The target was an ACT domain-containing protein from Pseudomonadota.

Target sequence: MAAHAAASAQAESSLSRPTSYRALFYVTGVADPGLLPRLIEPVAKMGHVPTRVHASRESGDGSEVAVDLRLKGVNRRTAQLVEHALRATVGVRQVIAVVEPED

Starting nanobody, numbered sequentially along the chain: EVKLVESGGGLVQPGGSLRLSCAASGGTGSLFYAGWYRQTPGKQRDLVADILSTGRTNYGDSVKGRFTISRDNTKNTVYLQMNSLKPEDTAVYYCARYEERITGDTIDLEPYWGQGTQVTVSS

Computed backbone of the complex, before any changes:
């Protein structure tokens, strides 16, 4: 029973599971000039250069910034590691991650 | 349109030196980030060295002390000086660059990649 179920799961995963994903990270944090460099640095150290980085001030008083950061051609584990690194960055308040298979 | 051209690669003996260049053309010259990455077949791309607009640099653990990244803004070029080369440094080296574009309350970083230059370290 267990061996049969495991073999079935491996076969389906191997045949149907995408090997490549795109990840969108929406990051909000304190508007200071160091935020963008601090976000990019850990991702670069993991060997990735985001395909998009877009930042805008979100509040009327200019105290917060939103950053749209995107990766392509990554596996699911890499996307999780990037999300963790972004959340751990000084000045970050929130990270929303959307990870989807590339077509 | 920004184009990046890597040069300076080639075949070198262990212990030798090479200097890679990454020249940018067609850009505004507003460098936010430049980095050198390397890749061997079947492996993920590794960061070798990078430099930020602030002047701050980072190096991969295996190259620290042997490689130096630098920039020449007048030529819009980033360099990687590679000393004490080892067979393990054999790879295709790619440069990556973010150009910074500021429009009112927004900042966009546009990524560009070179096509790669081969470095082969072998006796």
């Amino acid at each position: 029973m267990a061996a049969h179920a495991a073999a079935s799961a491996q076969a389906e995963s191997s045949l149907s599971r995408p090997t490549s994903y795109r990840a969108l990270f929406y990051v909000t944090g304190v508007a200071d000039p160091g935020l963008l460099p601090r976000l990019i640095e850990p991702v670069a150290k993991m060997g990735h250069v985001p395909t998009r980085v877009h930042a805008s001030r979100e509040s009327g008083d200019g105290s917060e910034v939103a950053v749209d950061l995107r990766l392509k051609g990554v596996n699911r584990r890499t996307a999780q590691l990037v999300e963790h690194a972004l959340r751990a960055t000084v000045g970050v308040r929130q990270v929303i991650a959307v990870v989807e298979p590339e077509d | 349109e920004v184009k990046l051209v890597e040069s300076g690669g080639g075949l070198v003996q262990p212990g030798g030196s090479l200097r890679l260049s990454c020249a940018a053309s067609g850009g505004t010259g507003s460098l936010f980030y430049a980095g050198w990455y390397r890749q061997t077949p079947g492996k993920q791309r590794d960061l070798v060295a990078d430099i930020l607009s602030t002047g701050r640099t980072n190096y991969g653990d295996s190259v620290k002390g042997r490689f130096t990244i630098s920039r020449d803004n007048t030529k819009n070029t980033v360099y990687l000086q590679m000393n004490s080369l080892k067979p393990e440094d054999t790879a295709v080296y790619y440069c990556a660059r973010y150009e910074e574009r500021i429009t009112g309350d927004t900042i966009d970083l546009e990524p560009y990649w070179g096509q790669g230059t081969q470095v082969t370290v072998s006796s």

All structures and binding outcomes here were computed predictions, with no experiment behind them.

The first trial, p.Phe32Tyr, added a hydroxyl to a CDR1 ring that rested against Leu36 and Pro37 in a target helix. According to the prediction, the variant bound worse than the starting nanobody, which remained the working design. Tyr32 could not be placed reliably, so the cause was uncertain, though a polar group may have been a poor match for this nonpolar patch.

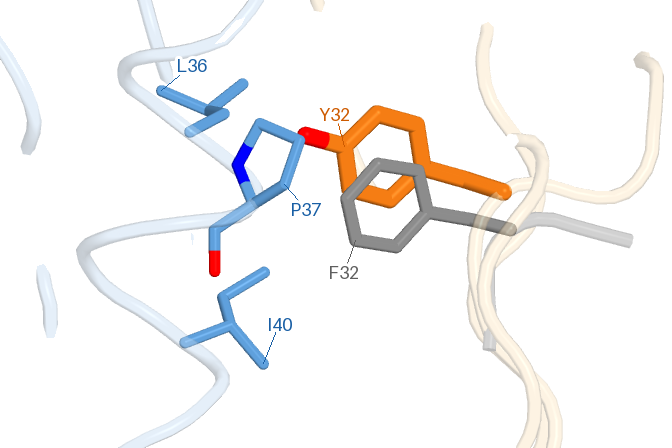
The p.Phe32Tyr site with target Leu36, Pro37 and Ile40, showing the old side chain in gray, the new one in orange and target residues in blue. Each close-up shows one of several predicted models, with close polar atoms joined by dashes; some don't hold up in repeat predictions, and the text doesn't count them.

In CDR3, p.Pro111Ala replaced a proline that lay against Thr51 in a target strand. With this mutation, the binder appeared in the model to bind far more tightly, and the variant became the working design. Ala111 kept the contact and added a backbone-to-backbone hydrogen bond with Thr51, while binder Leu109 reached target Leu36. Proline lacks an amide hydrogen and restricts the backbone, so replacing it probably let CDR3 pair more fully with the strand.

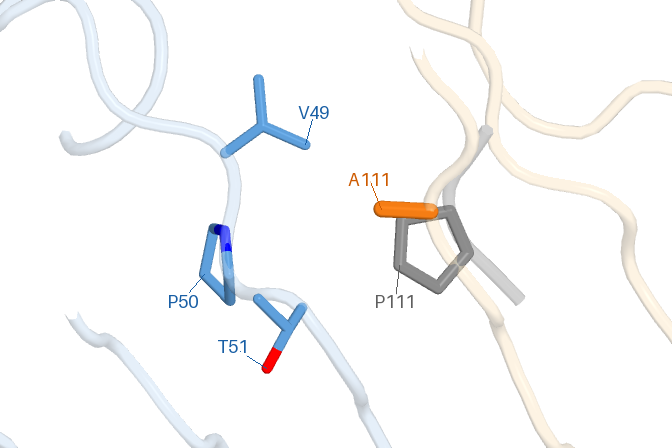
The p.Pro111Ala mutation beside target Val49, Pro50 and Thr51.

The mutation p.Leu52Phe changed a CDR2 leucine that had no consistent contact with the target. In simulations of the complex, the variant bound far more favorably than the working design, and Phe52 was carried forward. Its ring met target Pro37, Ile40 and Glu41. Binder Phe32 gained contact with target Ile40, and binder Asn58 settled against Glu41, although binder Tyr33 and Leu109 lost touch with target Ala44 and Leu36, respectively. The broader side chain likely filled space along the helix that leucine had left open.

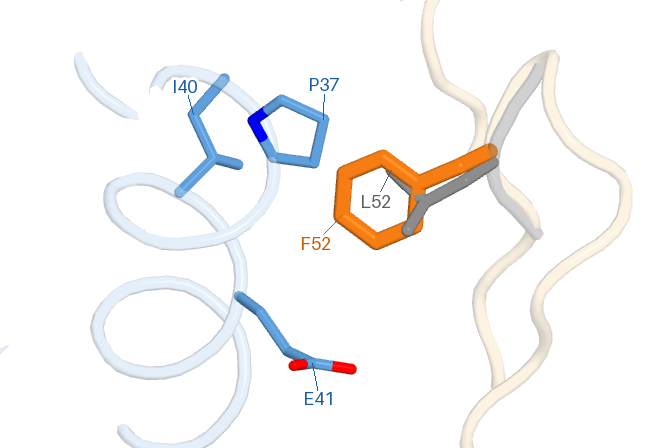
The p.Leu52Phe mutation with target Pro37, Ile40 and Glu41.

Next, p.Tyr98Trp enlarged a CDR3 residue that touched target Ile40, Val49 and Val53 and hydrogen-bonded to the backbone of Pro50. Carrying it, the binder was expected to attach far less firmly, and the mutation was dropped. Trp98 retained those interactions and also leaned on Pro50. Binder Tyr33 regained target Ala44, while binder Glu110 lost contact with target Arg52. These shifts did not explain so large a decline, but the bulky indole may have crowded the interface.

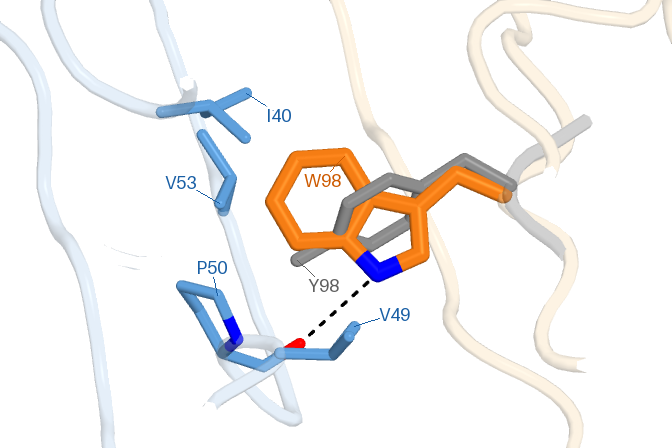
The p.Tyr98Trp mutation among target Ile40, Val49, Pro50 and Val53.

At the same position, p.Tyr98Leu exchanged the tyrosine, with its nonpolar contacts and its bond to target Pro50, for a smaller aliphatic residue. The variant was predicted to bind better than the working design and took its place. Leu98 touched only Ile40 and Val49 on the target, and the hydrogen bond was gone. Binder Tyr33 and Glu110 changed contacts just as they had with tryptophan, so those shifts could not account for the opposite outcomes. A compact hydrophobic side chain seemed to suit this spot better than a large ring.

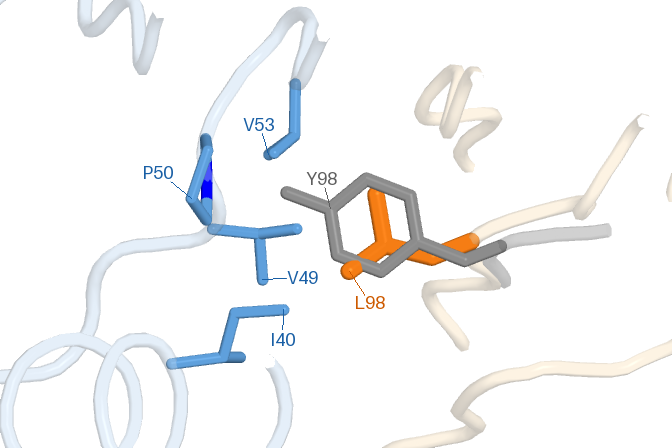
The p.Tyr98Leu mutation among target Ile40, Val49, Pro50 and Val53.

The p.Ile107Thr trial altered a CDR3 residue that contacted target Leu36 and shared a backbone hydrogen bond with target Ala55. With threonine, the modelled binder appeared to bind about as tightly, and the working design kept Ile107. Both interactions survived, suggesting that a smaller, more polar beta-branched residue could serve the same purpose.

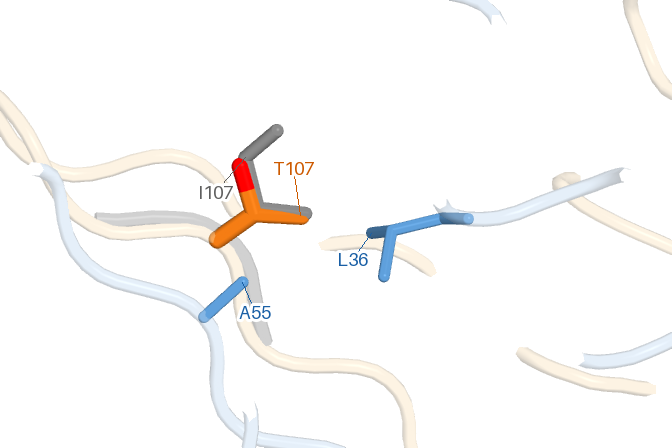
The p.Ile107Thr mutation near target Leu36 and Ala55.

One position along, p.Asp108Ile removed a carboxylate from a residue that lay against target His54 and hydrogen-bonded to it. In simulations, the variant bound about as favorably as the working design and was not adopted. Ile108 still touched His54 but made no hydrogen bond. Either that bond contributed little or nonpolar contact made up for it.

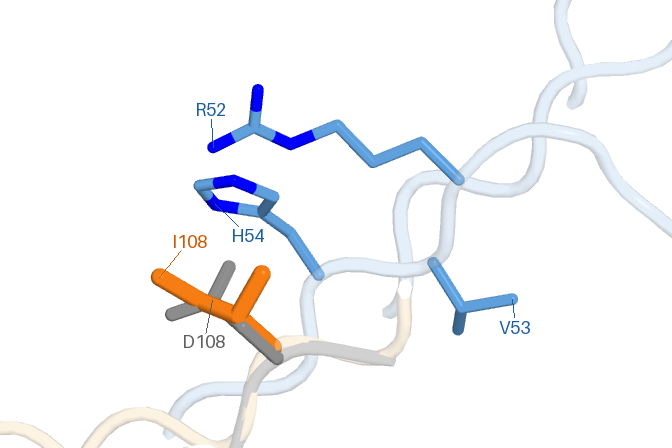
The p.Asp108Ile mutation alongside target Arg52, Val53 and His54.

The mutation p.Leu109Trp put an indole where leucine had touched target Val53 and paired with its backbone. Carrying this change, the binder was predicted to attach far less firmly, so Leu109 stayed. Trp109 preserved both interactions and also reached target Leu36 and Ala55. Elsewhere, binder Ile107 lost target Leu36, binder Asn58 no longer rested against target Glu41, and binder Tyr33 gained target Ile40. The large ring may have won its extra contacts by displacing well-seated neighbors.

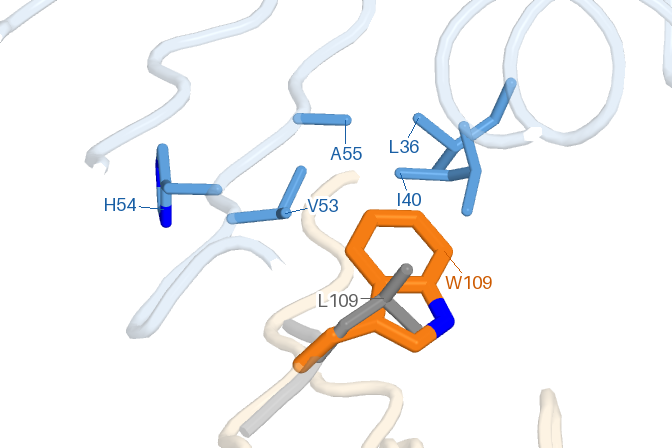
The p.Leu109Trp mutation with target Leu36, Ile40, Val53, His54 and Ala55.

With p.Ala111Gly, the methyl group was removed from the alanine that touched target Thr51 and bonded to its backbone. Predicted binding was essentially no different from that of the working design, which retained alanine. Gly111 kept the backbone bond but lost the packing. Binder Ala96 and Leu98 picked up target Val49 and Pro50, respectively, and binder Asn58 lost its packing against target Glu41. This supported the idea that alanine's advantage over proline came mainly from its backbone.

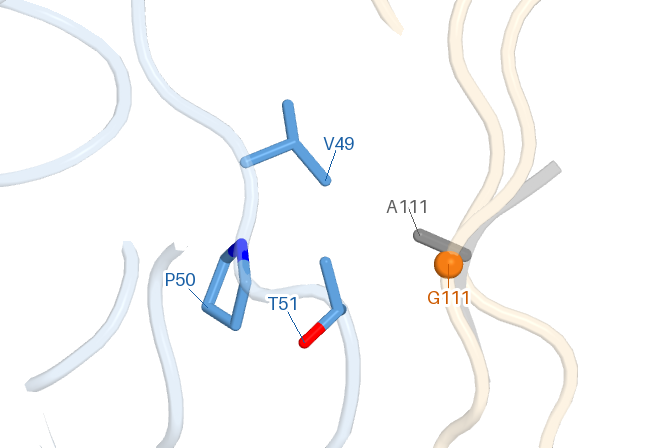
The p.Ala111Gly mutation beside target Val49, Pro50 and Thr51.

Back in CDR2, p.Phe52Arg replaced the ring covering target Pro37, Ile40 and Glu41 with a flexible, positively charged chain. With arginine, the binder appeared to bind less tightly in the model, and Phe52 was kept. Arg52 only grazed Glu41, and binder Asn58 lost both its hydrogen bond and its packing with that glutamate. A complementary charge was apparently no substitute for a broad nonpolar face against the helix.

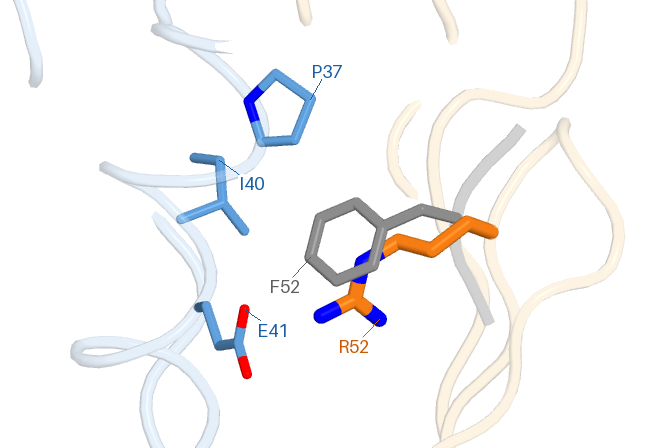
The p.Phe52Arg mutation with target Pro37, Ile40 and Glu41.

The p.Asn58Thr trial shortened a CDR2 side chain that sat against target Glu41 and hydrogen-bonded to it. In the simulated complex, the variant bound about as favorably, leaving the working design unchanged. Thr58 merely brushed target Glu41 and Lys45, and binder Phe52 lost contact with Glu41. The asparagine's hydrogen bond therefore seemed dispensable.

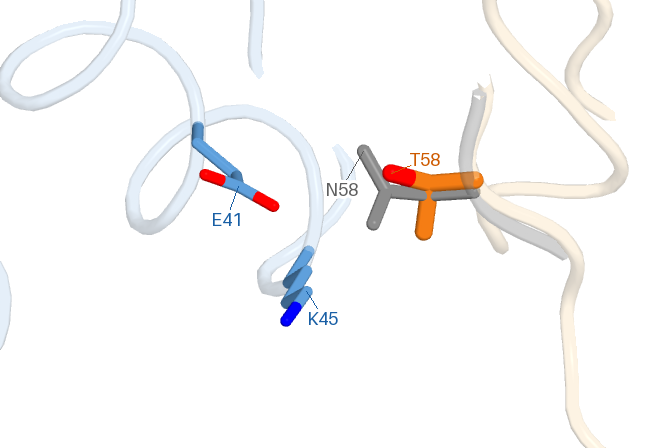
The p.Asn58Thr mutation near target Glu41 and Lys45.

Nearby, p.Arg56Thr removed the CDR2 arginine that formed a salt bridge with target Glu41. Carrying threonine, the binder was expected to attach with roughly equal firmness, and the mutation was not taken forward. Thr56 made only glancing contact with Glu41. The bridge may have offered little net benefit, as is common when charged groups can interact with water instead.

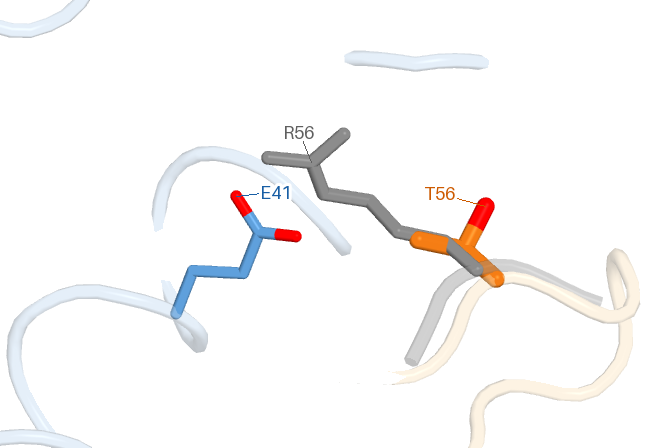
The p.Arg56Thr mutation and target Glu41.

In CDR3, p.Thr106Ser trimmed a methyl group from a residue lying against target His54 and Ser56. According to the prediction, the variant bound much like the working design, which kept Thr106. Serine only skimmed target His54, Ala55 and Ser56, implying that close side-chain packing here added little.

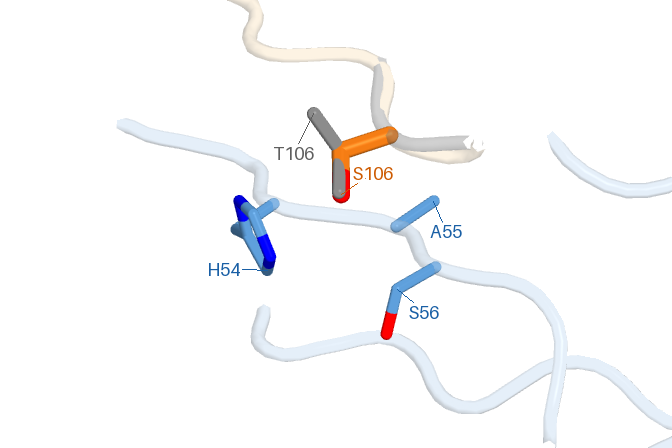
The p.Thr106Ser mutation alongside target His54, Ala55 and Ser56.

The mutation p.Ala96Val enlarged a residue at the base of CDR3 that had scarcely reached target Val49. With valine, the modelled binder appeared to bind about as tightly, and Ala96 remained. Val96 made fuller contact with Val49, but this seemed to add little, perhaps because binder Tyr37, Leu98 and Trp113 already covered that residue.

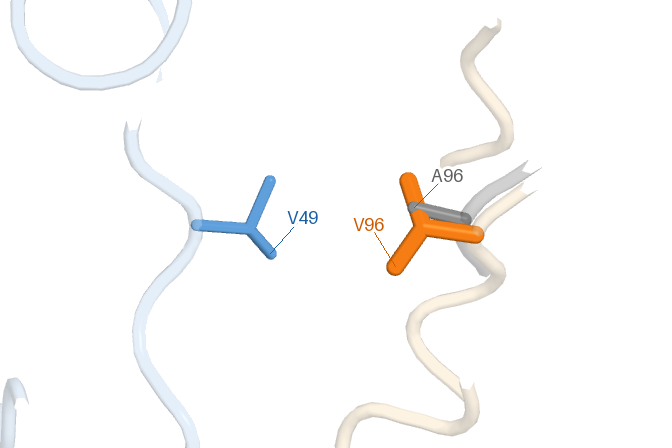
The p.Ala96Val mutation and target Val49.

The p.Arg56Ser trial put a small polar residue in place of the arginine paired with target Glu41. In simulations, the variant bound about as favorably as the working design and did not replace it. Ser56 had no lasting contact with the target. As with threonine, the result suggested that the interface did not depend on this salt bridge.

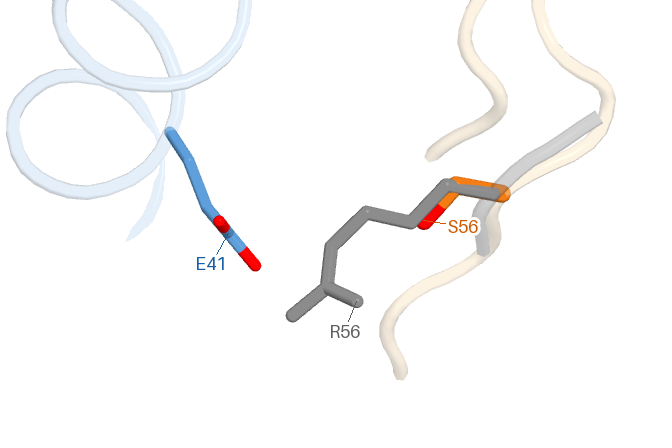
The p.Arg56Ser mutation and target Glu41.

With p.Asp108Leu, a hydrophobic side chain replaced the aspartate that touched and hydrogen-bonded to target His54. The binder was computed to attach with much the same firmness, so Asp108 stayed. Leu108 lay against target Arg52 and His54 without the hydrogen bond, while binder Thr106 lost target Ser56. Together with the isoleucine result, this pointed to a position tolerant of both acidic and aliphatic residues.

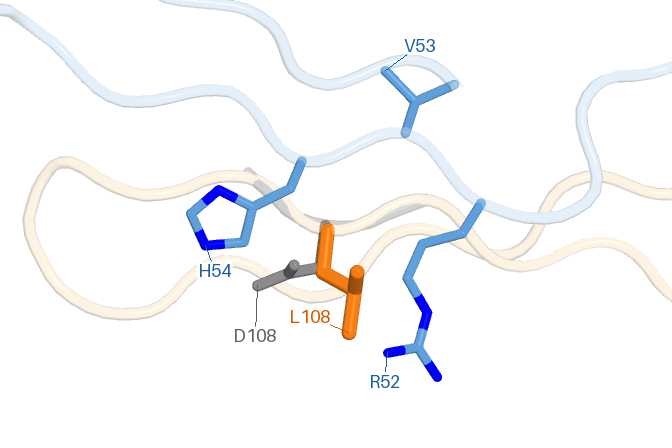
The p.Asp108Leu mutation alongside target Arg52, Val53 and His54.

The best design overall carried p.Leu52Phe + p.Tyr98Leu + p.Pro111Ala. It was predicted to bind far better than the starting nanobody, and its interface was modelled with confidence.

Final sequence: EVKLVESGGGLVQPGGSLRLSCAASGGTGSLFYAGWYRQTPGKQRDLVADIFSTGRTNYGDSVKGRFTISRDNTKNTVYLQMNSLKPEDTAVYYCARLEERITGDTIDLEAYWGQGTQVTVSS

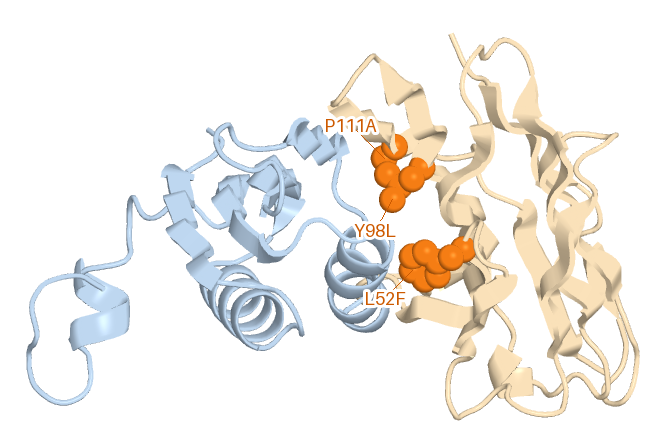
The whole final complex, with the target in pale blue, the binder in pale orange and the side chains changed by p.Leu52Phe + p.Tyr98Leu + p.Pro111Ala as orange spheres.

The predictions favored a binder that paired with the target's strand and covered the adjacent helix with well-fitted nonpolar groups. Binder residues 107, 109 and 111 made backbone hydrogen bonds with target Ala55, Val53 and Thr51, respectively. Isoleucine or threonine served at 107, leucine at 109, and alanine or glycine at 111. The preferred side chains elsewhere were an aromatic phenylalanine at binder positions 32 and 52, around target Pro37 and Ile40, and a compact leucine at 98, against target Ile40 and Val49. Binder Tyr33, Tyr37, Gln44, Leu47 and Trp113 contacted the target stretch from Ala44 to Val49 but were never varied.

Binder positions 56, 58, 96, 106 and 108 tolerated the single substitutions tried, even where a salt bridge or side-chain hydrogen bond was lost. The predictions disfavored proline at 111, an added hydroxyl at 32, leucine or arginine at 52 and tyrosine at 98, and they weighed heavily against tryptophan at 98 or 109.